# Mutations in an antibody Fv against a Ruegeria phosphopantetheine-binding protein

Target, a phosphopantetheine-binding protein from Ruegeria: MEKRPTLETIRKDVLSFLDDVPDDHENLLDYGLNSIEFMTLVARWEAKGIRADFNSLARNPTMGAILSVLGDQLAAAGDLIDG

Starting Fv, numbered sequentially along each chain: VH: DVQLQESGPSLVKPSQTLSLTCSVTGDSISIDALSWIRKFPGNRLEYMGYVHKSGRTYYNPSLKSRISITRDTSKNQYYLDLNSVTTEDTATYYCANLFLEYWGQGTLVTVSA VL: DIVLTQSPATLSVTPGNSVSLSCRASQSVGKFLHWYQQKSHESPRLLIKYATQSVSGIPSRFSGSGSGTDFTLSINSVETEDFGMYFCQQTSNRPYTFGGGTKLEIK

In silico complex, binder last:
Amino acid sequence: MEKRPTLETIRKDVLSFLDDVPDDHENLLDYGLNSIEFMTLVARWEAKGIRADFNSLARNPTMGAILSVLGDQLAAAGDLIDG
Amino acid sequence: DVQLQESGPSLVKPSQTLSLTCSVTGDSISIDALSWIRKFPGNRLEYMGYVHKSGRTYYNPSLKSRISITRDTSKNQYYLDLNSVTTEDTATYYCANLFLEYWGQGTLVTVSA
Amino acid sequence: DIVLTQSPATLSVTPGNSVSLSCRASQSVGKFLHWYQQKSHESPRLLIKYATQSVSGIPSRFSGSGSGTDFTLSINSVETEDFGMYFCQQTSNRPYTFGGGTKLEIK
């Protein structure tokens, strides 16, 4: 019943706040994600058990940085390659 | 959950506009953007562009003066227009969601005099 | 544009053997690398997303590895229905680009 996040669900969470699709290096604030929305996403991911350095992400929030940080966390858990 | 189908002419003359429709059925709310891709003879794939659910578009710079991607949200239809075609535009054209998880069947368009 | 170079161009294999297909990017694409299979007269089918993530309905003999610039698609114990074209695709930077493909054929 509980779903652990995947890279796809994390990407979809972020994209749901955006007006377009950024490249992985582009700042999400330029695409419509404000800092309140970013902290909302962080809270949702932390509630699902993700523990990562979100403070460094907040300074330059890019899709590539988010997926890299959370991907390392998810890979360390060893559980999300088989969906 | 999502099904896509391309439709349009299979033969277009040089210098004309190639116009295709992608019809989306199922849960269209799950599509963040609708993409167009083409496959040339010889198995080369080219990402052509997308229209985002917000209405914003992206076009591959290789096509930017010739391409237009639009949508009609009341019909769940998306449109590709490619102007001023040449024989080098002969390809199978596909629509797909943004990251190409769901593809249409494809439609071969031949550009020939 | 990010160039994806796939090798080999053609790979002949006896069913039951395992193979690895290579995709190399001209610059880092992080995990934004995806693998597709296309059989004759069919649309491409997504096999692996985000370099390593399995896709529902894809046989477990397909797996992906790599990040950054070097990526591998592995097929354990190839079956006769597996031959066709295999493409990698990056979605890190627009324009999104595809590799030139690897043809997997029966030996």

All structures and effects described here came from computational prediction, and none was measured.

## 1. Light-chain F32Y

According to the structural model, light-chain F32Y sharply decreased binding. Phe32, in CDR-L1, had rested against target Asp24, Gly64 and Leu67, whereas the mutant could not be placed reliably. This partly hydrophobic site may have had no room for an added hydroxyl. The starting design remained the current lead.

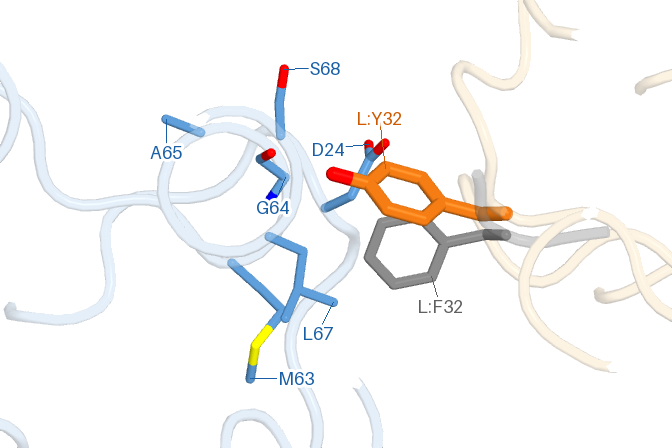
Light-chain F32Y overlaid on the earlier pose near target Asp24, Gly64 and Leu67, with the old side chain gray, the new one orange and target residues blue. The close-ups each come from a single predicted structure, whose polar contacts are dashed; the discussion ignores those that don't recur across predictions.

## 2. Light-chain Y50W

With light-chain Y50W, the predicted association deteriorated badly. Tyr50, in CDR-L2, had lain against target Glu8 and Arg11 and hydrogen-bonded to the arginine. Tryptophan gave no dependable pose, perhaps because its larger ring could not reproduce tyrosine's fit and hydrogen bond. Tyr50 stayed.

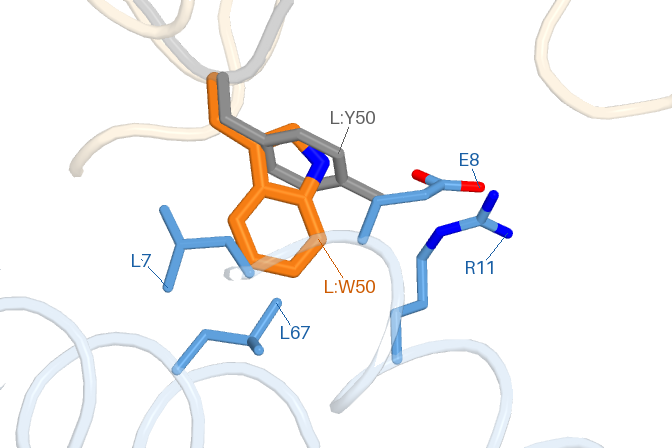
Light-chain Y50W overlaid on the earlier pose, with target Leu7, Glu8 and Arg11.

## 3. Light-chain T91S

Light-chain T91S raised predicted affinity. Thr91, in CDR-L3, had made no consistent contact with the target, and serine only grazed target Arg11. Removing a methyl group may have helped neighboring residues settle, but so light a contact did not explain the gain. This mutant became the current lead.

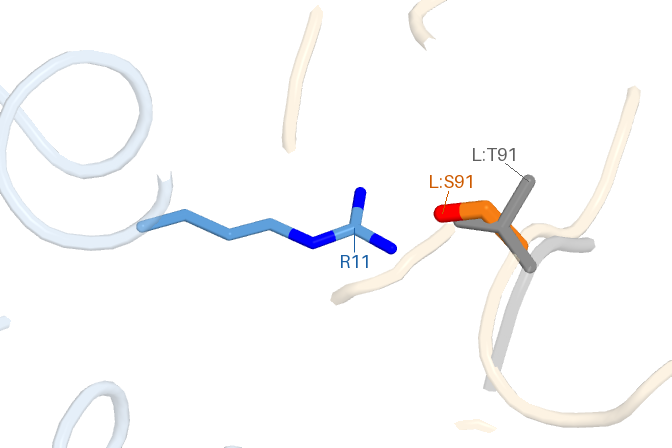
Light-chain T91S beside target Arg11.

## 4. Light-chain Y50F

Given light-chain Y50F, modelled binding dropped steeply. In the current lead, Tyr50 contacted target Leu7, Glu8 and Arg11, still hydrogen-bonding to Arg11. Phenylalanine kept the ring and removed only the hydroxyl, yet left the pose uncertain, suggesting that packing alone was insufficient. The mutation was discarded.

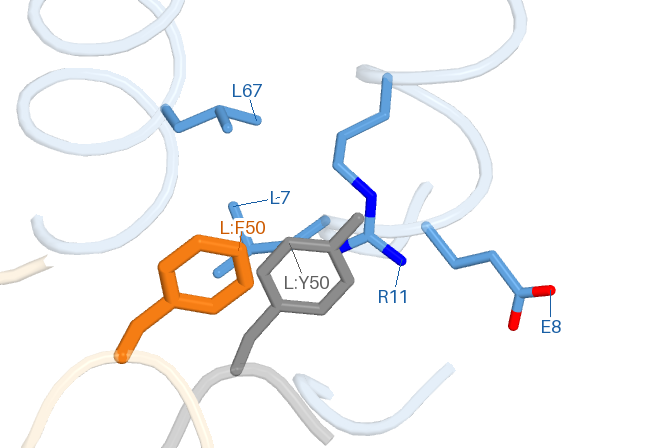
Light-chain Y50F with target Leu7, Glu8, Arg11 and Leu67.

## 5. Heavy-chain Y50F

Computed binding with heavy-chain Y50F worsened greatly. This CDR-H2 tyrosine had hydrogen-bonded to target Asp20 and packed against Val21; phenylalanine kept only the packing. The pose shifted, bringing heavy-chain Ser30 and Asp32 onto target Lys12 and Leu15, while heavy-chain Arg56 lost its contact with target Asp19. The hydroxyl probably helped hold the antibody in register, and tyrosine was retained.

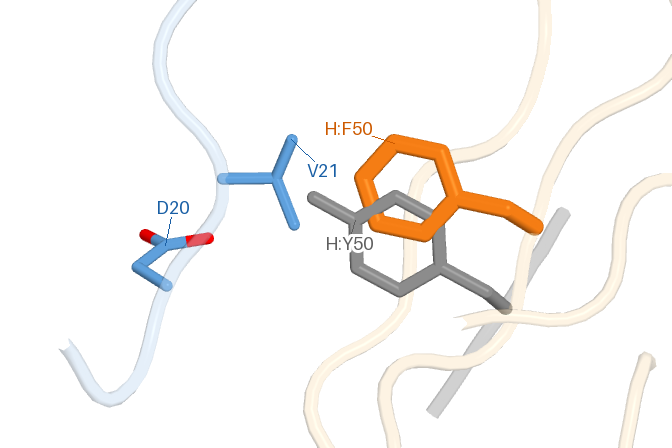
Heavy-chain Y50F with target Asp20 and Val21.

## 6. Heavy-chain R56K and light-chain N93K

In the mutant combining heavy-chain R56K and light-chain N93K, predicted recognition was better. In CDR-H2, Lys56 kept arginine's contacts with target Asp19 and Asp20 and added a salt bridge to Asp19. In CDR-L3, Lys93 lay against target Asp23, as asparagine had. Both the bridge and the extra positive charge plausibly suited this acidic loop, but their contributions could not be separated. Both mutations entered the current lead.

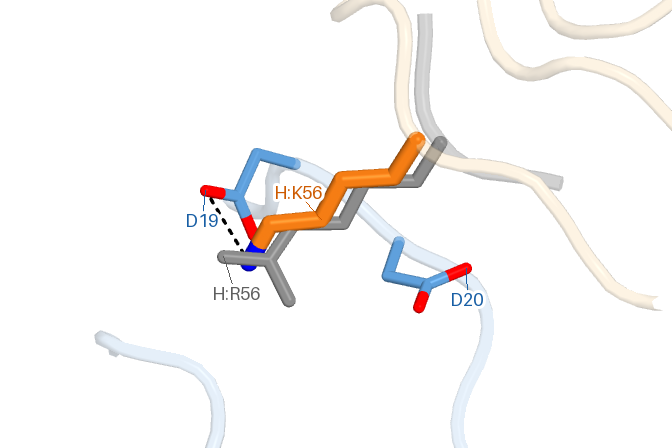
Heavy-chain R56K with target Asp19 and Asp20.

## 7. Heavy-chain F99R

The model indicated that heavy-chain F99R greatly decreased binding. Phe99, in CDR-H3, had packed against target Lys12 and Leu15, and arginine yielded no reliable complex. Losing the aromatic face probably hurt, as may placing a positive charge near target Arg11 and Lys12. Phe99 was kept.

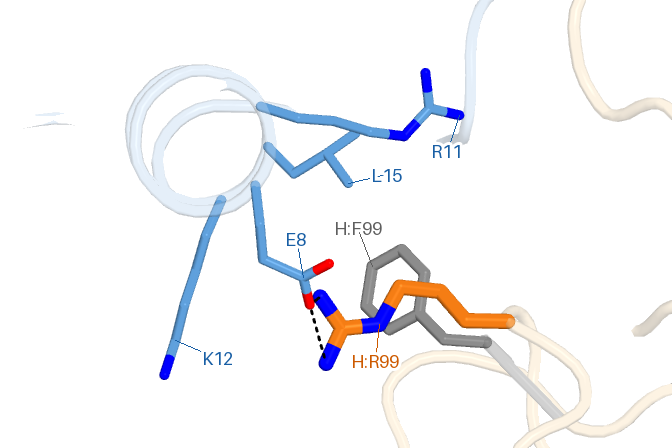
Heavy-chain F99R with target Glu8, Arg11, Lys12 and Leu15.

## 8. Light-chain V55Y

With light-chain V55Y, the modelled association seemed to deteriorate. Neither valine nor tyrosine at this CDR-L2 position touched the target consistently. However, light-chain Lys31 lost its contact with target Leu7, and light-chain Phe32 lost its contact with target Arg11. The larger side chain may have disturbed the interface indirectly, and it was not adopted.

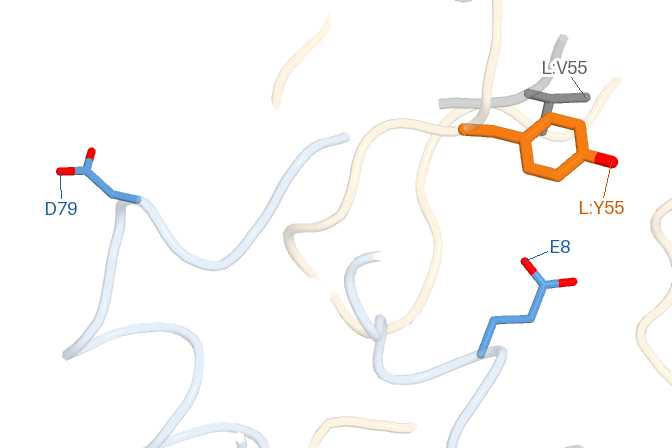
Light-chain V55Y with target Glu8 and Asp79.

## 9. Light-chain Y50R

Light-chain Y50R lowered predicted affinity severely. Tyrosine's packing against target Leu7, Glu8 and Arg11, and its hydrogen bond to Arg11, gave way to an uncertain pose. Arginine might have paired with Glu8, but would also have faced the like charge of Arg11. Together with the tryptophan and phenylalanine mutants, this suggested a need for both tyrosine's ring and its hydroxyl. The current lead stood.

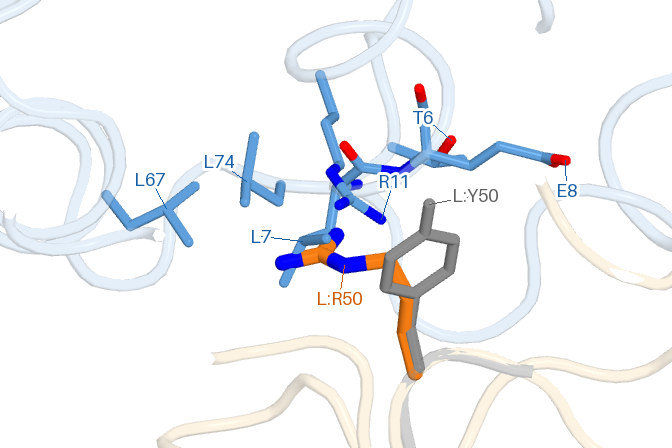
Light-chain Y50R overlaid on the earlier pose, with target Leu7, Glu8 and Arg11.

## 10. Heavy-chain S54N and L98V

Given heavy-chain S54N and L98V, computed binding dropped sharply. In CDR-H2, Asn54 kept serine's hydrogen bond to the backbone of target Asp19 but not its packing there. In CDR-H3, Val98 touched target Val21, as leucine had.

The pose shifted, and despite new contacts elsewhere, target Asp19 lost its backbone hydrogen bond with heavy-chain His52 and its salt bridge with heavy-chain Lys56. That looser grip probably mattered, though either mutation could have caused it. Neither was carried forward.

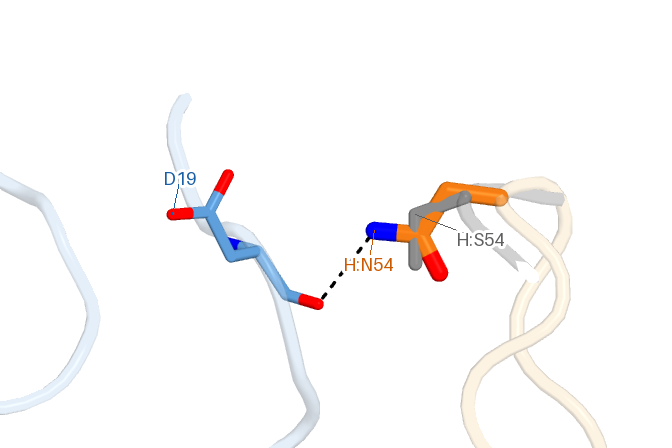
Heavy-chain S54N beside target Asp19.

## 11. Heavy-chain Y50W and L98I

Predicted binding with heavy-chain Y50W and L98I worsened markedly. Tyr50 and Leu98 had both packed against target Val21, with Tyr50 also hydrogen-bonding to Asp20, and the mutant had no trustworthy pose. Losing the hydroxyl may have sufficed, as with heavy-chain Y50F, but isoleucine's effect was not isolated. Both mutations were dropped.

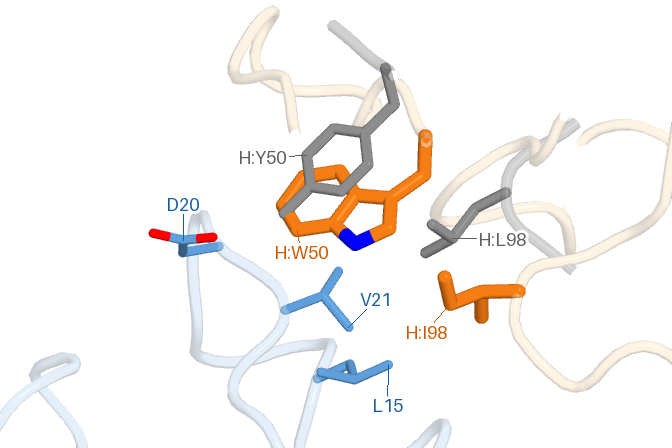
Heavy-chain Y50W and L98I with target Leu15, Asp20 and Val21.

## 12. Light-chain Q53H

In the light-chain Q53H mutant, modelled recognition was essentially intact. Gln53, in CDR-L2, had brushed target Thr6, Leu7 and Glu8, while histidine settled against Leu7 and Ala77. The position appeared to tolerate either polar side chain, with the new packing bringing no clear advantage. The current lead kept glutamine.

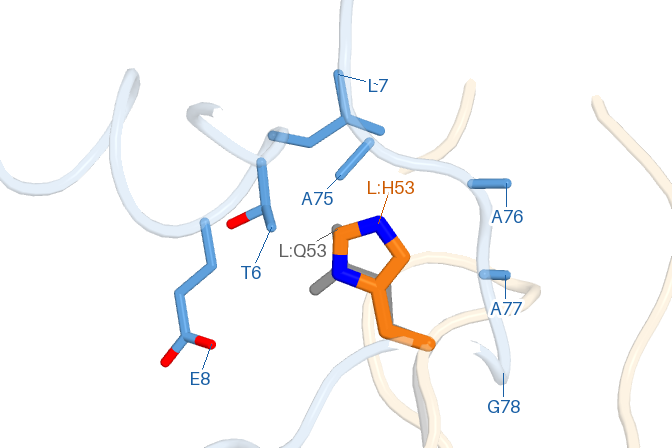
Light-chain Q53H with target Thr6, Leu7, Glu8 and Ala77.

## 13. Heavy-chain F99L

According to the model, heavy-chain F99L decreased binding. Leucine kept phenylalanine's contact with target Lys12 but lost the one with Leu15. The penalty was milder than with arginine, suggesting that hydrophobicity helped but that the ring was needed to span both residues. Phe99 again stayed.

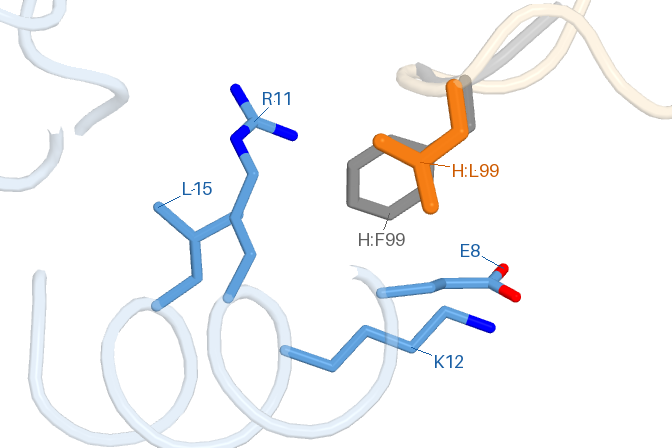
Heavy-chain F99L with target Glu8, Arg11, Lys12 and Leu15.

## 14. Heavy-chain Y50I

With heavy-chain Y50I, the computed association deteriorated severely, and no convincing pose emerged. Isoleucine offered a nonpolar surface for target Val21 but could not replace tyrosine's hydrogen bond to target Asp20. Every replacement tried here lacked that hydroxyl, which strengthened the case for its importance. The current lead was unchanged.

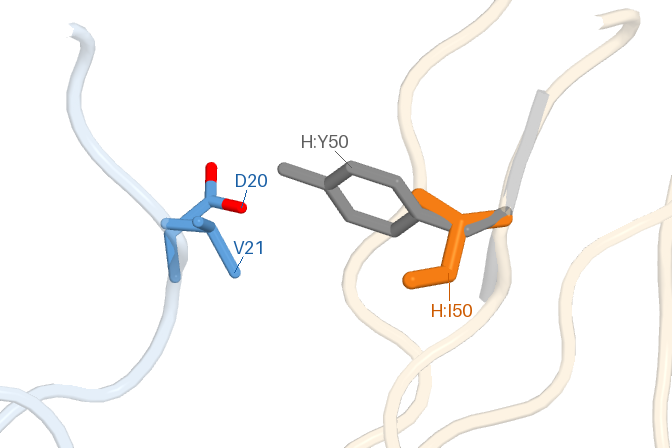
Heavy-chain Y50I overlaid on the earlier pose, with target Asp20 and Val21.

## 15. Light-chain S92D

Light-chain S92D lowered predicted affinity drastically. Ser92, in CDR-L3, had held target Asp24 through a backbone-to-backbone hydrogen bond and further hydrogen bonding. The mutant could not be positioned with confidence, probably because it replaced a small hydrogen-bond donor with a carboxylate that repelled Asp24. Serine was retained.

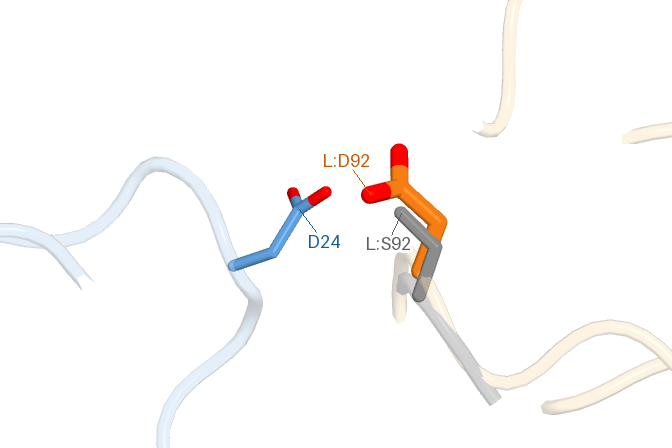
Light-chain S92D overlaid on the earlier pose beside target Asp24.

## 16. Heavy-chain K56L and L98P

Given heavy-chain K56L and L98P, modelled binding fell steeply. Lys56 had contacted target Asp19 and Asp20, forming a salt bridge with Asp19, and Leu98 had touched target Val21. The mutant's pose was unresolved. Leucine removed a complementary charge and proline may have distorted CDR-H3, so either could have been responsible. Neither was kept.

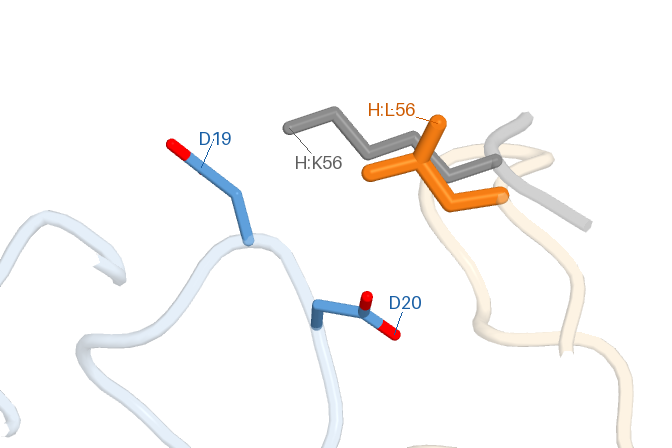
Heavy-chain K56L with target Asp19 and Asp20.

## 17. Light-chain S54D and R94L

Computed binding with light-chain S54D and R94L worsened greatly, leaving no credible pose. Ser54, in CDR-L2, had made no lasting target contact. Arg94, in CDR-L3, had formed salt bridges with target Asp20, Asp23 and Glu26, and hydrogen bonds with Tyr31 and the Val21 backbone. Losing this network was the likelier cause, although the mutations were not tested separately. Both were discarded.

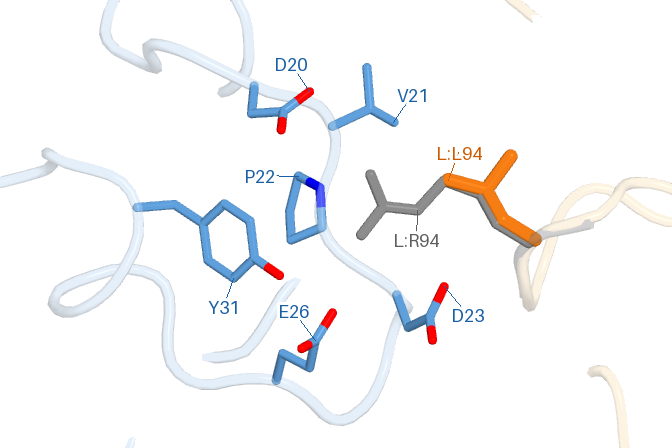
Light-chain R94L with target Asp20, Val21, Asp23, Glu26 and Tyr31.

## 18. Light-chain F32L

In the light-chain F32L mutant, predicted recognition was better. Leucine kept phenylalanine's contacts with target Arg11, Asp24 and Leu67 but gave up Met63, while light-chain Gln53 gained a contact with target Thr6. Considering the result with tyrosine, a smaller nonpolar side chain probably let the light chain seat more comfortably. This mutant became the current lead.

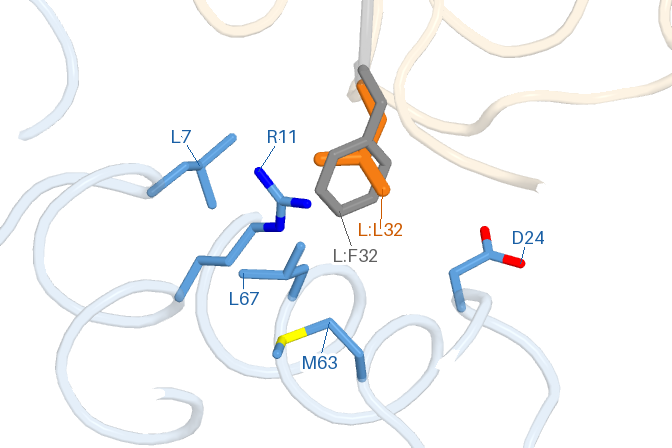
Light-chain F32L with target Arg11, Asp24, Met63 and Leu67.

## The final design and what the target favors

The best design combined heavy-chain R56K with light-chain F32L, T91S and N93K. Its predicted binding was far better than that of the starting Fv, and its interface was modelled with confidence.

Final Fv: VH: DVQLQESGPSLVKPSQTLSLTCSVTGDSISIDALSWIRKFPGNRLEYMGYVHKSGKTYYNPSLKSRISITRDTSKNQYYLDLNSVTTEDTATYYCANLFLEYWGQGTLVTVSA VL: DIVLTQSPATLSVTPGNSVSLSCRASQSVGKLLHWYQQKSHESPRLLIKYATQSVSGIPSRFSGSGSGTDFTLSINSVETEDFGMYFCQQSSKRPYTFGGGTKLEIK

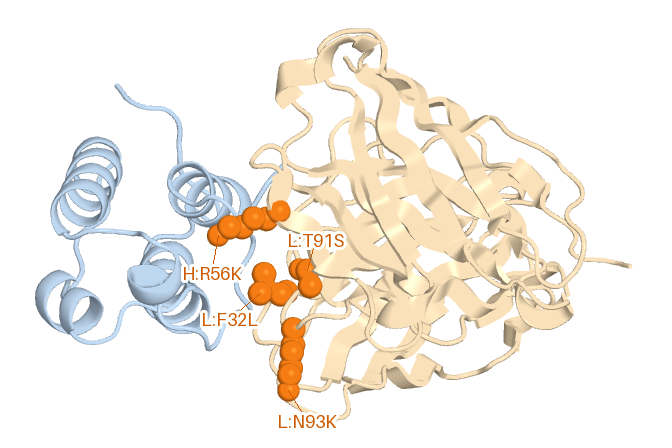
The final complex, with the target pale blue, the binder pale orange and side chains that differ from the start shown as orange spheres.

Along the target's acidic loop, from Asp19 to Glu26, the predictions favored positive charges and hydrogen-bond donors. Heavy-chain Tyr50 supplied a hydroxyl for target Asp20, and light-chain Ser92 a small donor for target Asp24. Heavy-chain His52, Ser54 and Lys56 held target Asp19, while light-chain Arg94 and Lys93 met the acidic residues farther along. Heavy-chain Leu98 provided nonpolar contact with target Val21. Support for the individual side chains at heavy-chain 54, 56 and 98 and light-chain 93 and 94 was less direct, because they were mutated only in pairs.

On the target's helices, the predictions favored closely fitting aromatic and nonpolar residues: light-chain Tyr50 against target Leu7, Glu8 and Arg11, heavy-chain Phe99 across target Lys12 and Leu15, and the compact light-chain Leu32 against target Leu67. Light-chain Lys49 and heavy-chain Glu101 formed salt bridges with target Glu8 and Lys12, respectively, though neither was varied. Serine was preferred to threonine at light-chain 91, and light-chain 53 accepted glutamine or histidine.

The predictions argued against replacing Tyr50 in either chain, placing an acid opposite target Asp24, putting arginine near target Arg11 and Lys12, or introducing tyrosine at light-chain 32 or 55.